# A nanobody against a Burkholderiales acyl carrier protein

The target, acyl carrier protein from Burkholderiales: MSNKERYDQVFEKCFSVQPGVLDEKFVYNCIPAWDSVGHMGLIAALEEEFDIMMDTEDIIEFGSYTVGIEKLKKYGVDISA

The starting nanobody, numbered sequentially along its chain: EVQLVESGGGVVQPGGSLRLSCVASRIDFSLSRMAWYRQTPGNQRDWLATIFDDGFTMYADSVKGRFTVSRDNAKNTVYLQMNSLRPEDTALYYCRDIGGDYWGQGTLVTVSS

Here is the predicted structure of the unmutated complex.
Amino acid sequence: MSNKERYDQVFEKCFSVQPGVLDEKFVYNCIPAWDSVGHMGLIAALEEEFDIMMDTEDIIEFGSYTVGIEKLKKYGVDISA
Amino acid sequence: EVQLVESGGGVVQPGGSLRLSCVASRIDFSLSRMAWYRQTPGNQRDWLATIFDDGFTMYADSVKGRFTVSRDNAKNTVYLQMNSLRPEDTALYYCRDIGGDYWGQGTLVTVSS
């Protein structure tokens, strides 16, 4: 399974969303499930999937589906291939 | 246009307290994540505290137990209560709307005897 497929599945499972909604418009609070609780759940799921530990500032800065792709590069996870 | 205006900075002795305010305009404040940062000359801005739209807070280890972030959505205002101030807390303090990536102009805090 590609890193993109793994990344997308985490979002889909955490927020119960269809694949087609994951784009630059998918941001914090764009749906009720992505609130502060959903945010920390998303971060924990990504940390487990990719075996990483995100710095607190990166957790806070993780504001959207596409920003998250850029943040994961710091941790050696290349989604955009 | 979006504006974030910090206030409440000043000169205070070590061990003292200050309360900073940041008034936001032309953003959807009740849905915002608001944060405080500080900057000393020659350094990057350091994250201090964030308050989510629903009141969830996170703090940098350097300020935990001394600083408290809070918000008043009716006034479109976020606050930073700073207690037990130390000389190393001397900095320019900024508020930020994280989602929109908007910054204020900063308010200066000087801690010296």

Nothing here is measured in a laboratory: every structure and every outcome is a computational prediction.

## CDR2 and the target's Ser36

The first candidate carries p.Asp54Tyr in CDR2, and its predicted affinity is far lower than that of the starting design, its parent. The binder's Asp54 hydrogen-bonds to target Ser36, although it lies near the like charge of target Asp35. Tyrosine removes that charge, yet no reliable complex is modelled. A large ring may not fit where a short polar group serves.

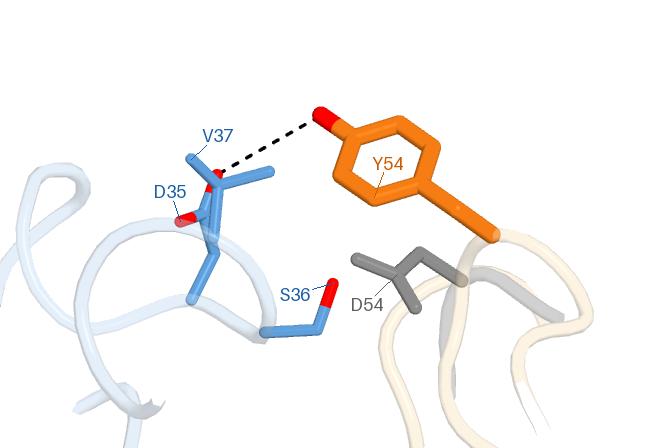
Close-up of p.Asp54Tyr near Asp35, Ser36 and Val37, with the old side chain gray, the new one orange and target residues blue. Here and below, any dashes link polar atoms that lie close in one sampled model; only those that persist from model to model count as bonds in the text.

Together, p.Phe52Leu and p.Phe56Ser are predicted to be severely damaging. In the parent, Phe52 rests against target Tyr28, Ser36 and His39, while Phe56 covers target Ser36 and Met40. Without these two CDR2 rings the binder has no dependable placement. Lost packing is a likely cause, but the pair does not show which loss matters more.

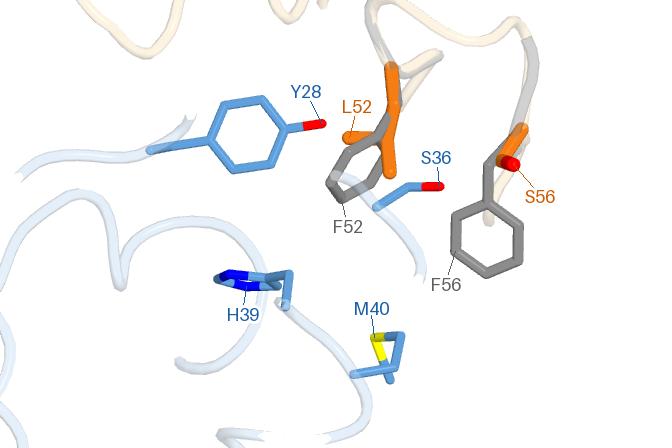
The p.Phe52Leu and p.Phe56Ser candidate laid onto its parent's pose, with target Tyr28, Ser36, His39 and Met40.

## The three loops around the target's Tyr28 and Ile60

In CDR3, p.Gly99Ala is predicted to be advantageous, and this candidate becomes the parent. Neither glycine nor alanine touches the target consistently at this stage, though the binder's Asp54 gains a hydrogen bond to the backbone of target Ser36. The added methyl group may restrain the loop and so act indirectly.

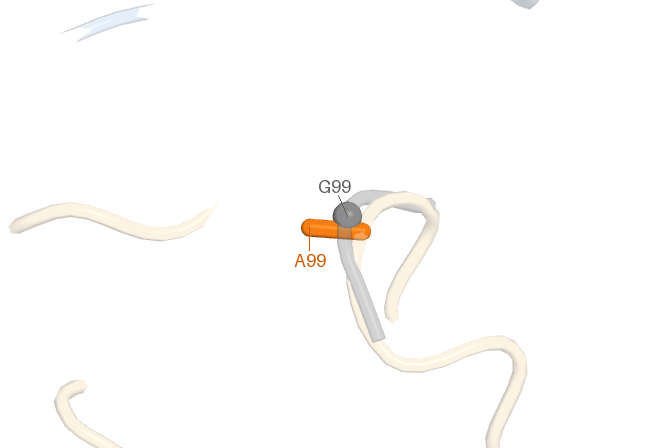
Close-up of p.Gly99Ala, with no target residue near enough to be drawn.

The CDR1 edit p.Arg33Lys ranks worse than the parent. Like arginine, lysine lies against target Tyr28 and hydrogen-bonds to the backbone of target Ile60. The differences appear in the binder's CDR2: Phe52 reaches target Ile60, Met58 leaves target Thr56, and Asp54 moves from target Asp35 and loses its bond to the Ser36 backbone. Even a charge-preserving swap seems able to shift the fit.

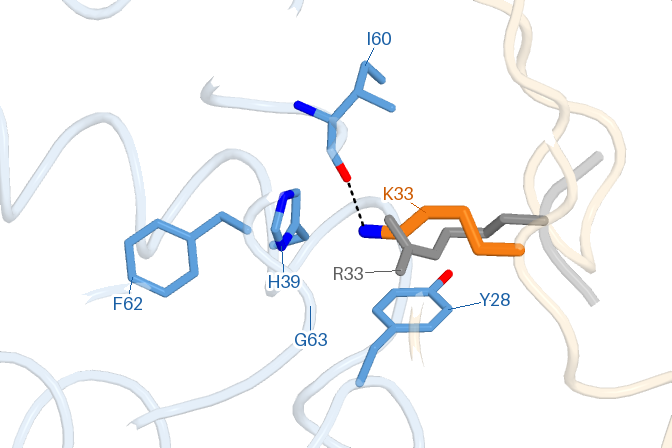
Close-up of p.Arg33Lys among target Tyr28, His39, Ile60, Phe62 and Gly63.

Combining p.Thr50Tyr with p.Asp54Tyr in CDR2 is predicted to diminish binding sharply. The parent's Thr50 touches target Ile60 and its Asp54 bonds to target Ser36, but the candidate yields no trustworthy pose. Since p.Asp54Tyr has a similar effect alone, this says little about tyrosine at position 50.

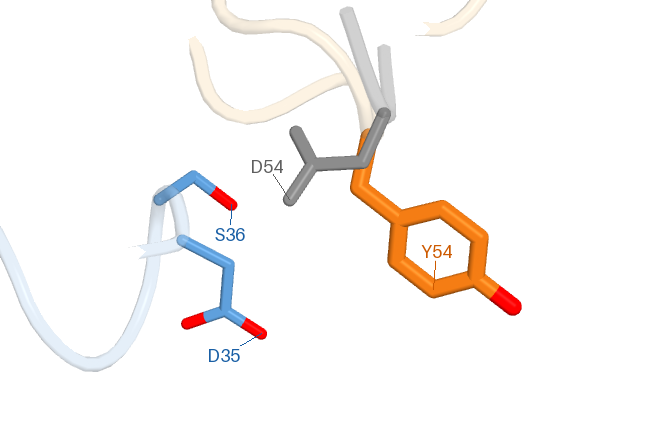
Close-up of p.Asp54Tyr beside target Asp35 and Ser36.

With p.Arg33Leu and p.Phe56Ile, predicted affinity is much higher, and both edits pass into a new parent. Leu33 keeps the contact with target Tyr28 but gives up arginine's hydrogen bond to the Ile60 backbone. Ile56 only grazes target Ser36 and no longer covers Met40. Elsewhere, the binder's Leu31 settles against target Asn29 with a backbone hydrogen bond, and framework Tyr37 packs against target Glu61. The binder's Asp54 loses both its bond to the Ser36 backbone and its closeness to Asp35. Smaller nonpolar side chains may let the surfaces seat better, but neither edit can be credited alone.

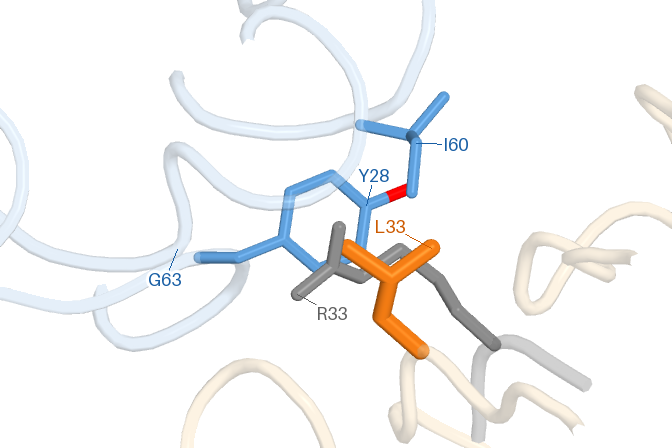
Close-up of p.Arg33Leu with target Tyr28, Ile60 and Gly63.

The edit p.Thr50Glu is predicted to diminish binding. Glutamate touches target Ile60, as threonine does, so the contacts give no clear reason. Placing a long, charged side chain beside this nonpolar helix residue may carry a cost.

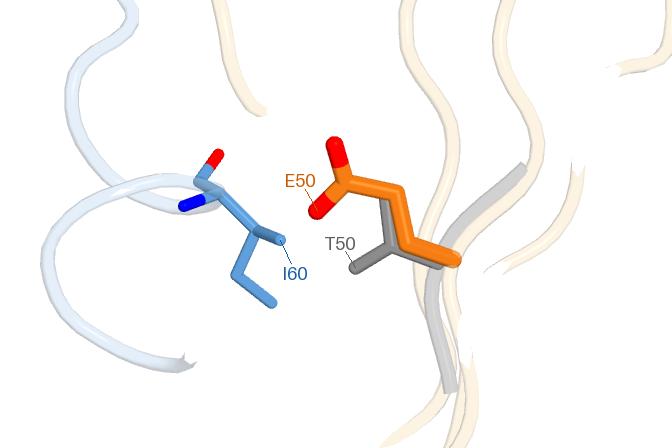
Close-up of p.Thr50Glu next to target Ile60.

## Contacts with the target's Asn29 loop

Predicted affinity is lower with p.Leu31Ile in CDR1. Both isomers lean on target Asn29 and hydrogen-bond to it through the backbone, so no lost contact accounts for the result. Isoleucine branches closer to the main chain, which may suit this loop less well.

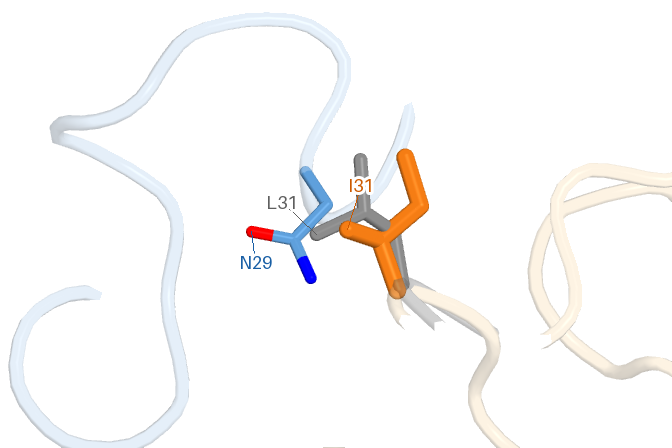
Close-up of p.Leu31Ile against target Asn29.

The candidate with p.Asp53Ala in CDR2 ranks worse. The binder's Asp53 hydrogen-bonds to both Tyr28 and Asn29 of the target. Alanine still rests on Tyr28 and makes a backbone hydrogen bond to it, but the link to Asn29 is gone. The carboxylate probably helps fasten CDR2 to this loop.

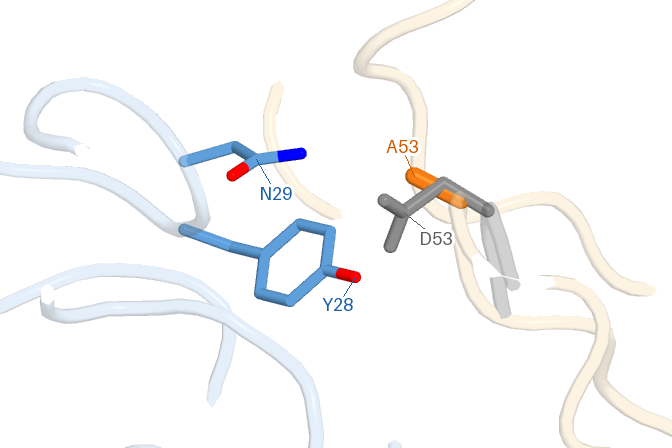
Close-up of p.Asp53Ala with target Tyr28 and Asn29.

## The target helix at Ile60 and Glu61

In CDR3, p.Ile98Arg is predicted to be highly damaging. The parent's Ile98 lies against target Glu61, so a positive charge might seem a natural partner, yet no credible complex emerges. The binder's Arg96 already forms a salt bridge with that glutamate, and a second arginine may crowd the site while removing compact nonpolar packing.

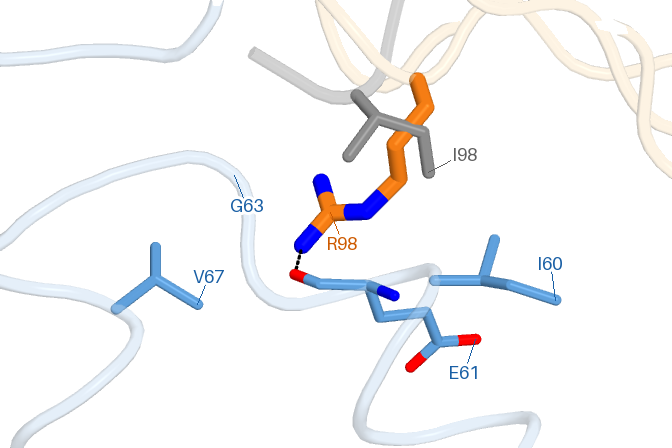
Close-up of p.Ile98Arg near target Ile60, Glu61, Gly63 and Val67.

The edit p.Thr50Phe is predicted to be tolerated, ranking about level with the parent, which is retained. The ring takes over threonine's contact with target Ile60, while the binder's Tyr37 and Ala99 stop packing against target Glu61 and Val27, respectively. There appears to be room for bulk here, but no net reward.

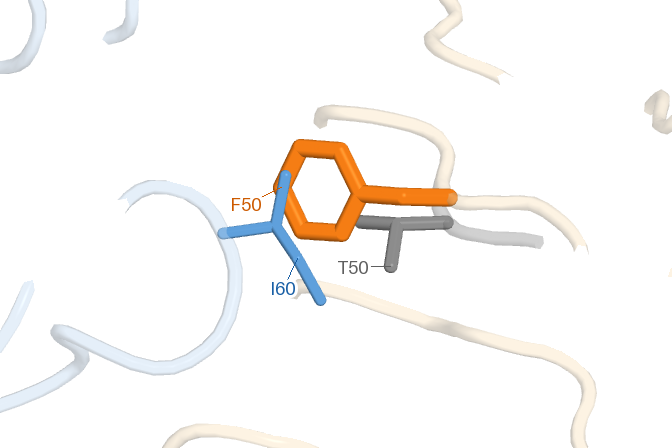
Close-up of p.Thr50Phe beside target Ile60.

At the same position, p.Thr50Asp is predicted to boost binding and is carried into the next parent. Aspartate touches target Ile60 and makes no new polar bond to the target, leaving the gain unexplained by contacts. Because glutamate ranks worse than threonine and phenylalanine about the same, neither charge nor size alone accounts for the pattern.

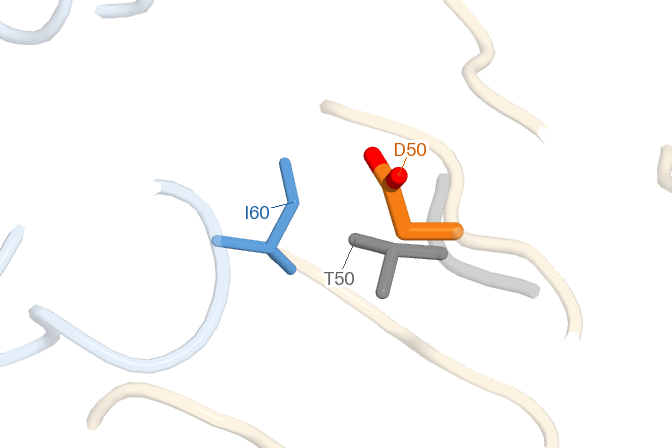
Close-up of p.Thr50Asp beside target Ile60.

## The target surface from Ser36 to Tyr28

With p.Asp54Thr, predicted affinity is lower. Threonine preserves the hydrogen bond to target Ser36 and even adds packing against it, so extra contact does not guarantee a gain. Taken with the tyrosine result, this suggests a preference for aspartate's short carboxylate, perhaps as a better acceptor for the serine hydroxyl.

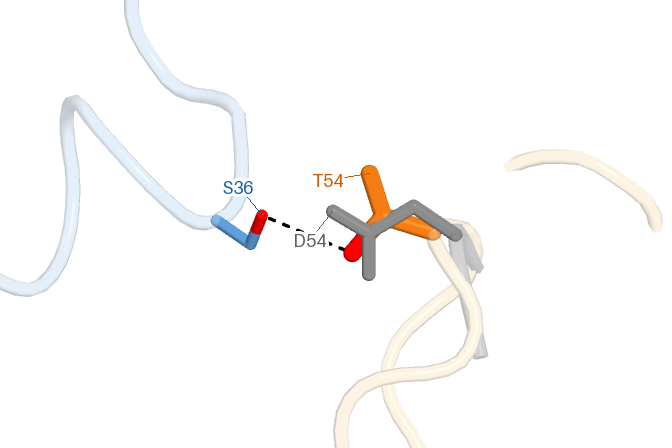
Close-up of p.Asp54Thr at target Ser36.

The candidate bearing p.Phe52Asn ranks far worse. The parent's Phe52 now spans target Tyr28, Ser36, His39 and Ile60, bridging a loop and two helical segments. With asparagine the binder's position becomes uncertain, presumably because a small polar amide cannot replace that broad nonpolar face.

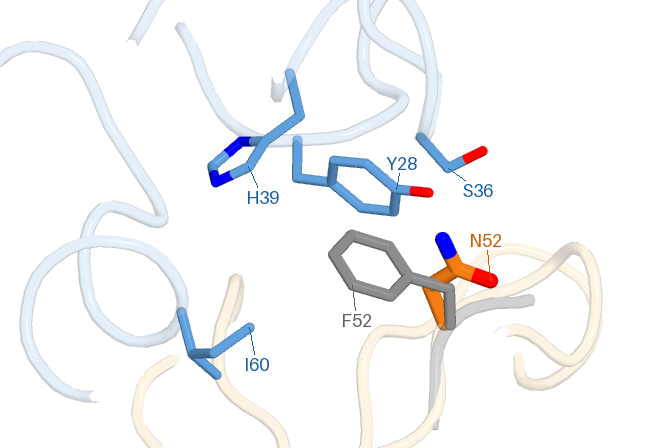
The p.Phe52Asn candidate laid onto its parent's pose, with target Tyr28, Ser36, His39 and Ile60.

In CDR1, p.Leu33Asn is predicted to be damaging. Asparagine resembles leucine in shape and still meets target Tyr28, but it is polar. A hydrocarbon side chain probably suits the aromatic ring better, a reading also compatible with the earlier arginine and lysine designs.

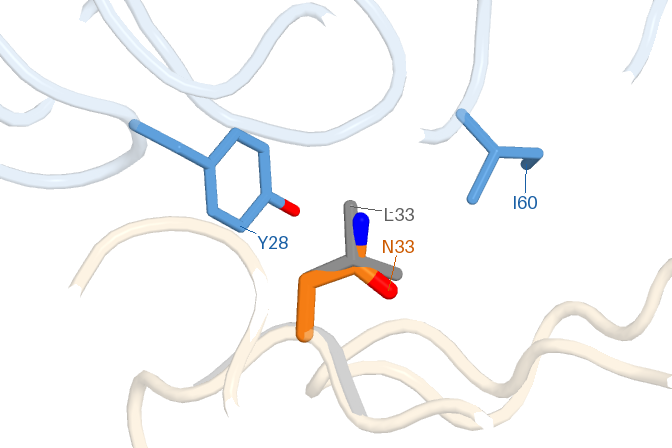
Close-up of p.Leu33Asn near target Tyr28 and Ile60.

## CDR3 and neighboring contacts

The pair p.Leu33Ile and p.Ile98Tyr is predicted to diminish binding greatly. In the parent, Leu33 meets target Tyr28, and Ile98 sits against target Ile60 and Glu61. The candidate has no reliable pose. Altered branching at position 33, added bulk at position 98, or both could be responsible.

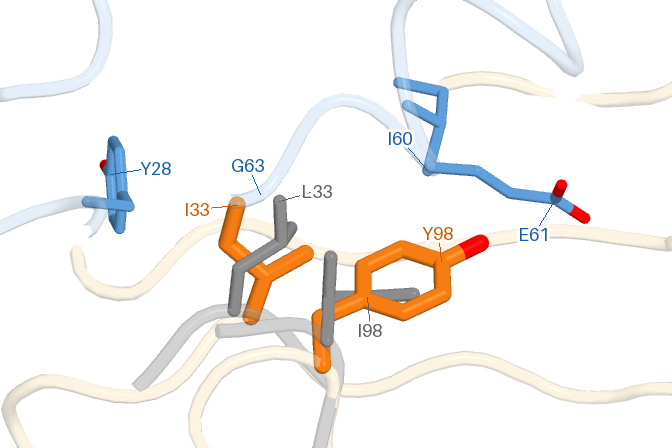
Close-up of p.Ile98Tyr and p.Leu33Ile with target Tyr28, Ile60, Glu61 and Gly63.

Alone, p.Ile98Val ranks worse. One carbon shorter than isoleucine, valine still touches target Glu61 but no longer reaches Ile60. Alongside the arginine result, this suggests that the site needs a nonpolar side chain just long enough to span both.

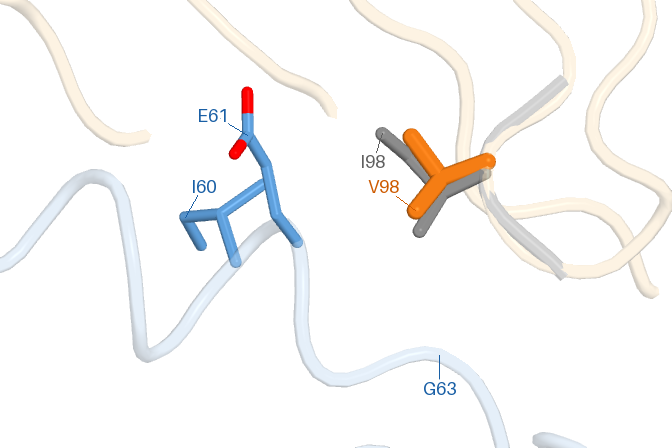
Close-up of p.Ile98Val near target Ile60, Glu61 and Gly63.

Predicted affinity is far lower with p.Phe52Ile in CDR2. Isoleucine is nonpolar, yet the modelled complex becomes unreliable without phenylalanine's contacts to target Tyr28, Ser36, His39 and Ile60. Every candidate lacking this ring ranks far worse, so its flat shape and reach probably matter beyond hydrophobicity.

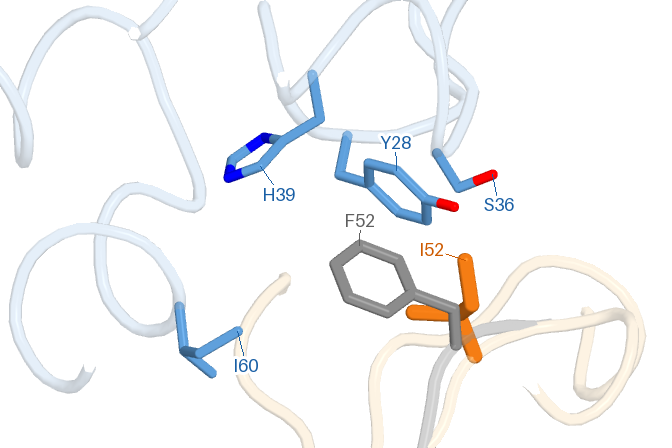
The p.Phe52Ile candidate laid onto its parent's pose, with target Tyr28, Ser36, His39 and Ile60.

The CDR3 edit p.Ala99Met is predicted to be strongly damaging. In this parent, Ala99 rests on target Val27, whereas methionine extends to target Tyr28 and Gly63. The binder's Leu31, Leu33 and Tyr37 lose their packing against target Asn29, Tyr28 and Glu61, respectively. The longer side chain seems to act as a wedge where a methyl group is enough.

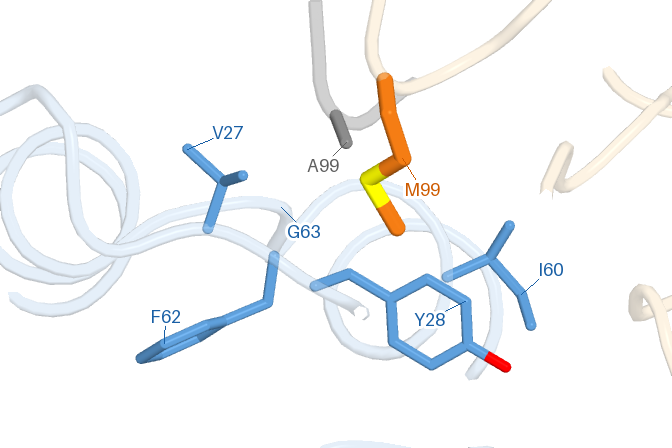
Close-up of p.Ala99Met among target Val27, Tyr28, Ile60, Phe62 and Gly63.

## The interface as a whole

The best design carries p.Arg33Leu, p.Thr50Asp, p.Phe56Ile and p.Gly99Ala. It ranks far better than the starting nanobody, and its interface is predicted with confidence.

Its sequence: EVQLVESGGGVVQPGGSLRLSCVASRIDFSLSLMAWYRQTPGNQRDWLADIFDDGITMYADSVKGRFTVSRDNAKNTVYLQMNSLRPEDTALYYCRDIAGDYWGQGTLVTVSS

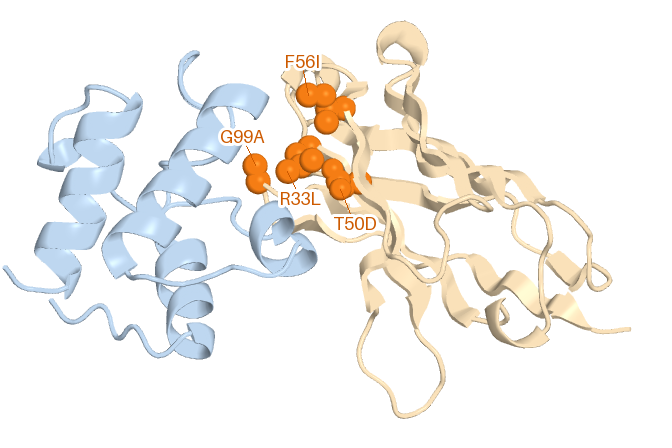
The final complex, with the target pale blue, the binder pale orange and the side chains that differ from the start as orange spheres.

The predictions favor a binder with an aromatic Phe52 spanning target Tyr28, Ser36, His39 and Ile60. Around it they favor closely fitted nonpolar side chains: Leu31 on target Asn29, Leu33 on Tyr28, Ile98 on Ile60 and Glu61, and a small Ala99 on Val27. Position 56 needs no ring, at least when paired with Leu33.

The preferred polar residues are short: Asp53 bonding to target Tyr28 and Asn29, Asp54 bonding to target Ser36, and, for unclear reasons, Asp50 beside target Ile60. The binder's Tyr37 and Arg96 engage target Glu61, while its Trp47 and Met58 add packing around target Ile60, although no edit tests these positions.

The predictions weigh most heavily against removing the ring at binder position 52 and against placing tyrosine at 54, arginine at 98 or methionine at 99. Subtler changes in branching, length or polarity at 31, 33, 53, 54 and 98 are also disfavored, as is glutamate at 50, even when most contacts survive.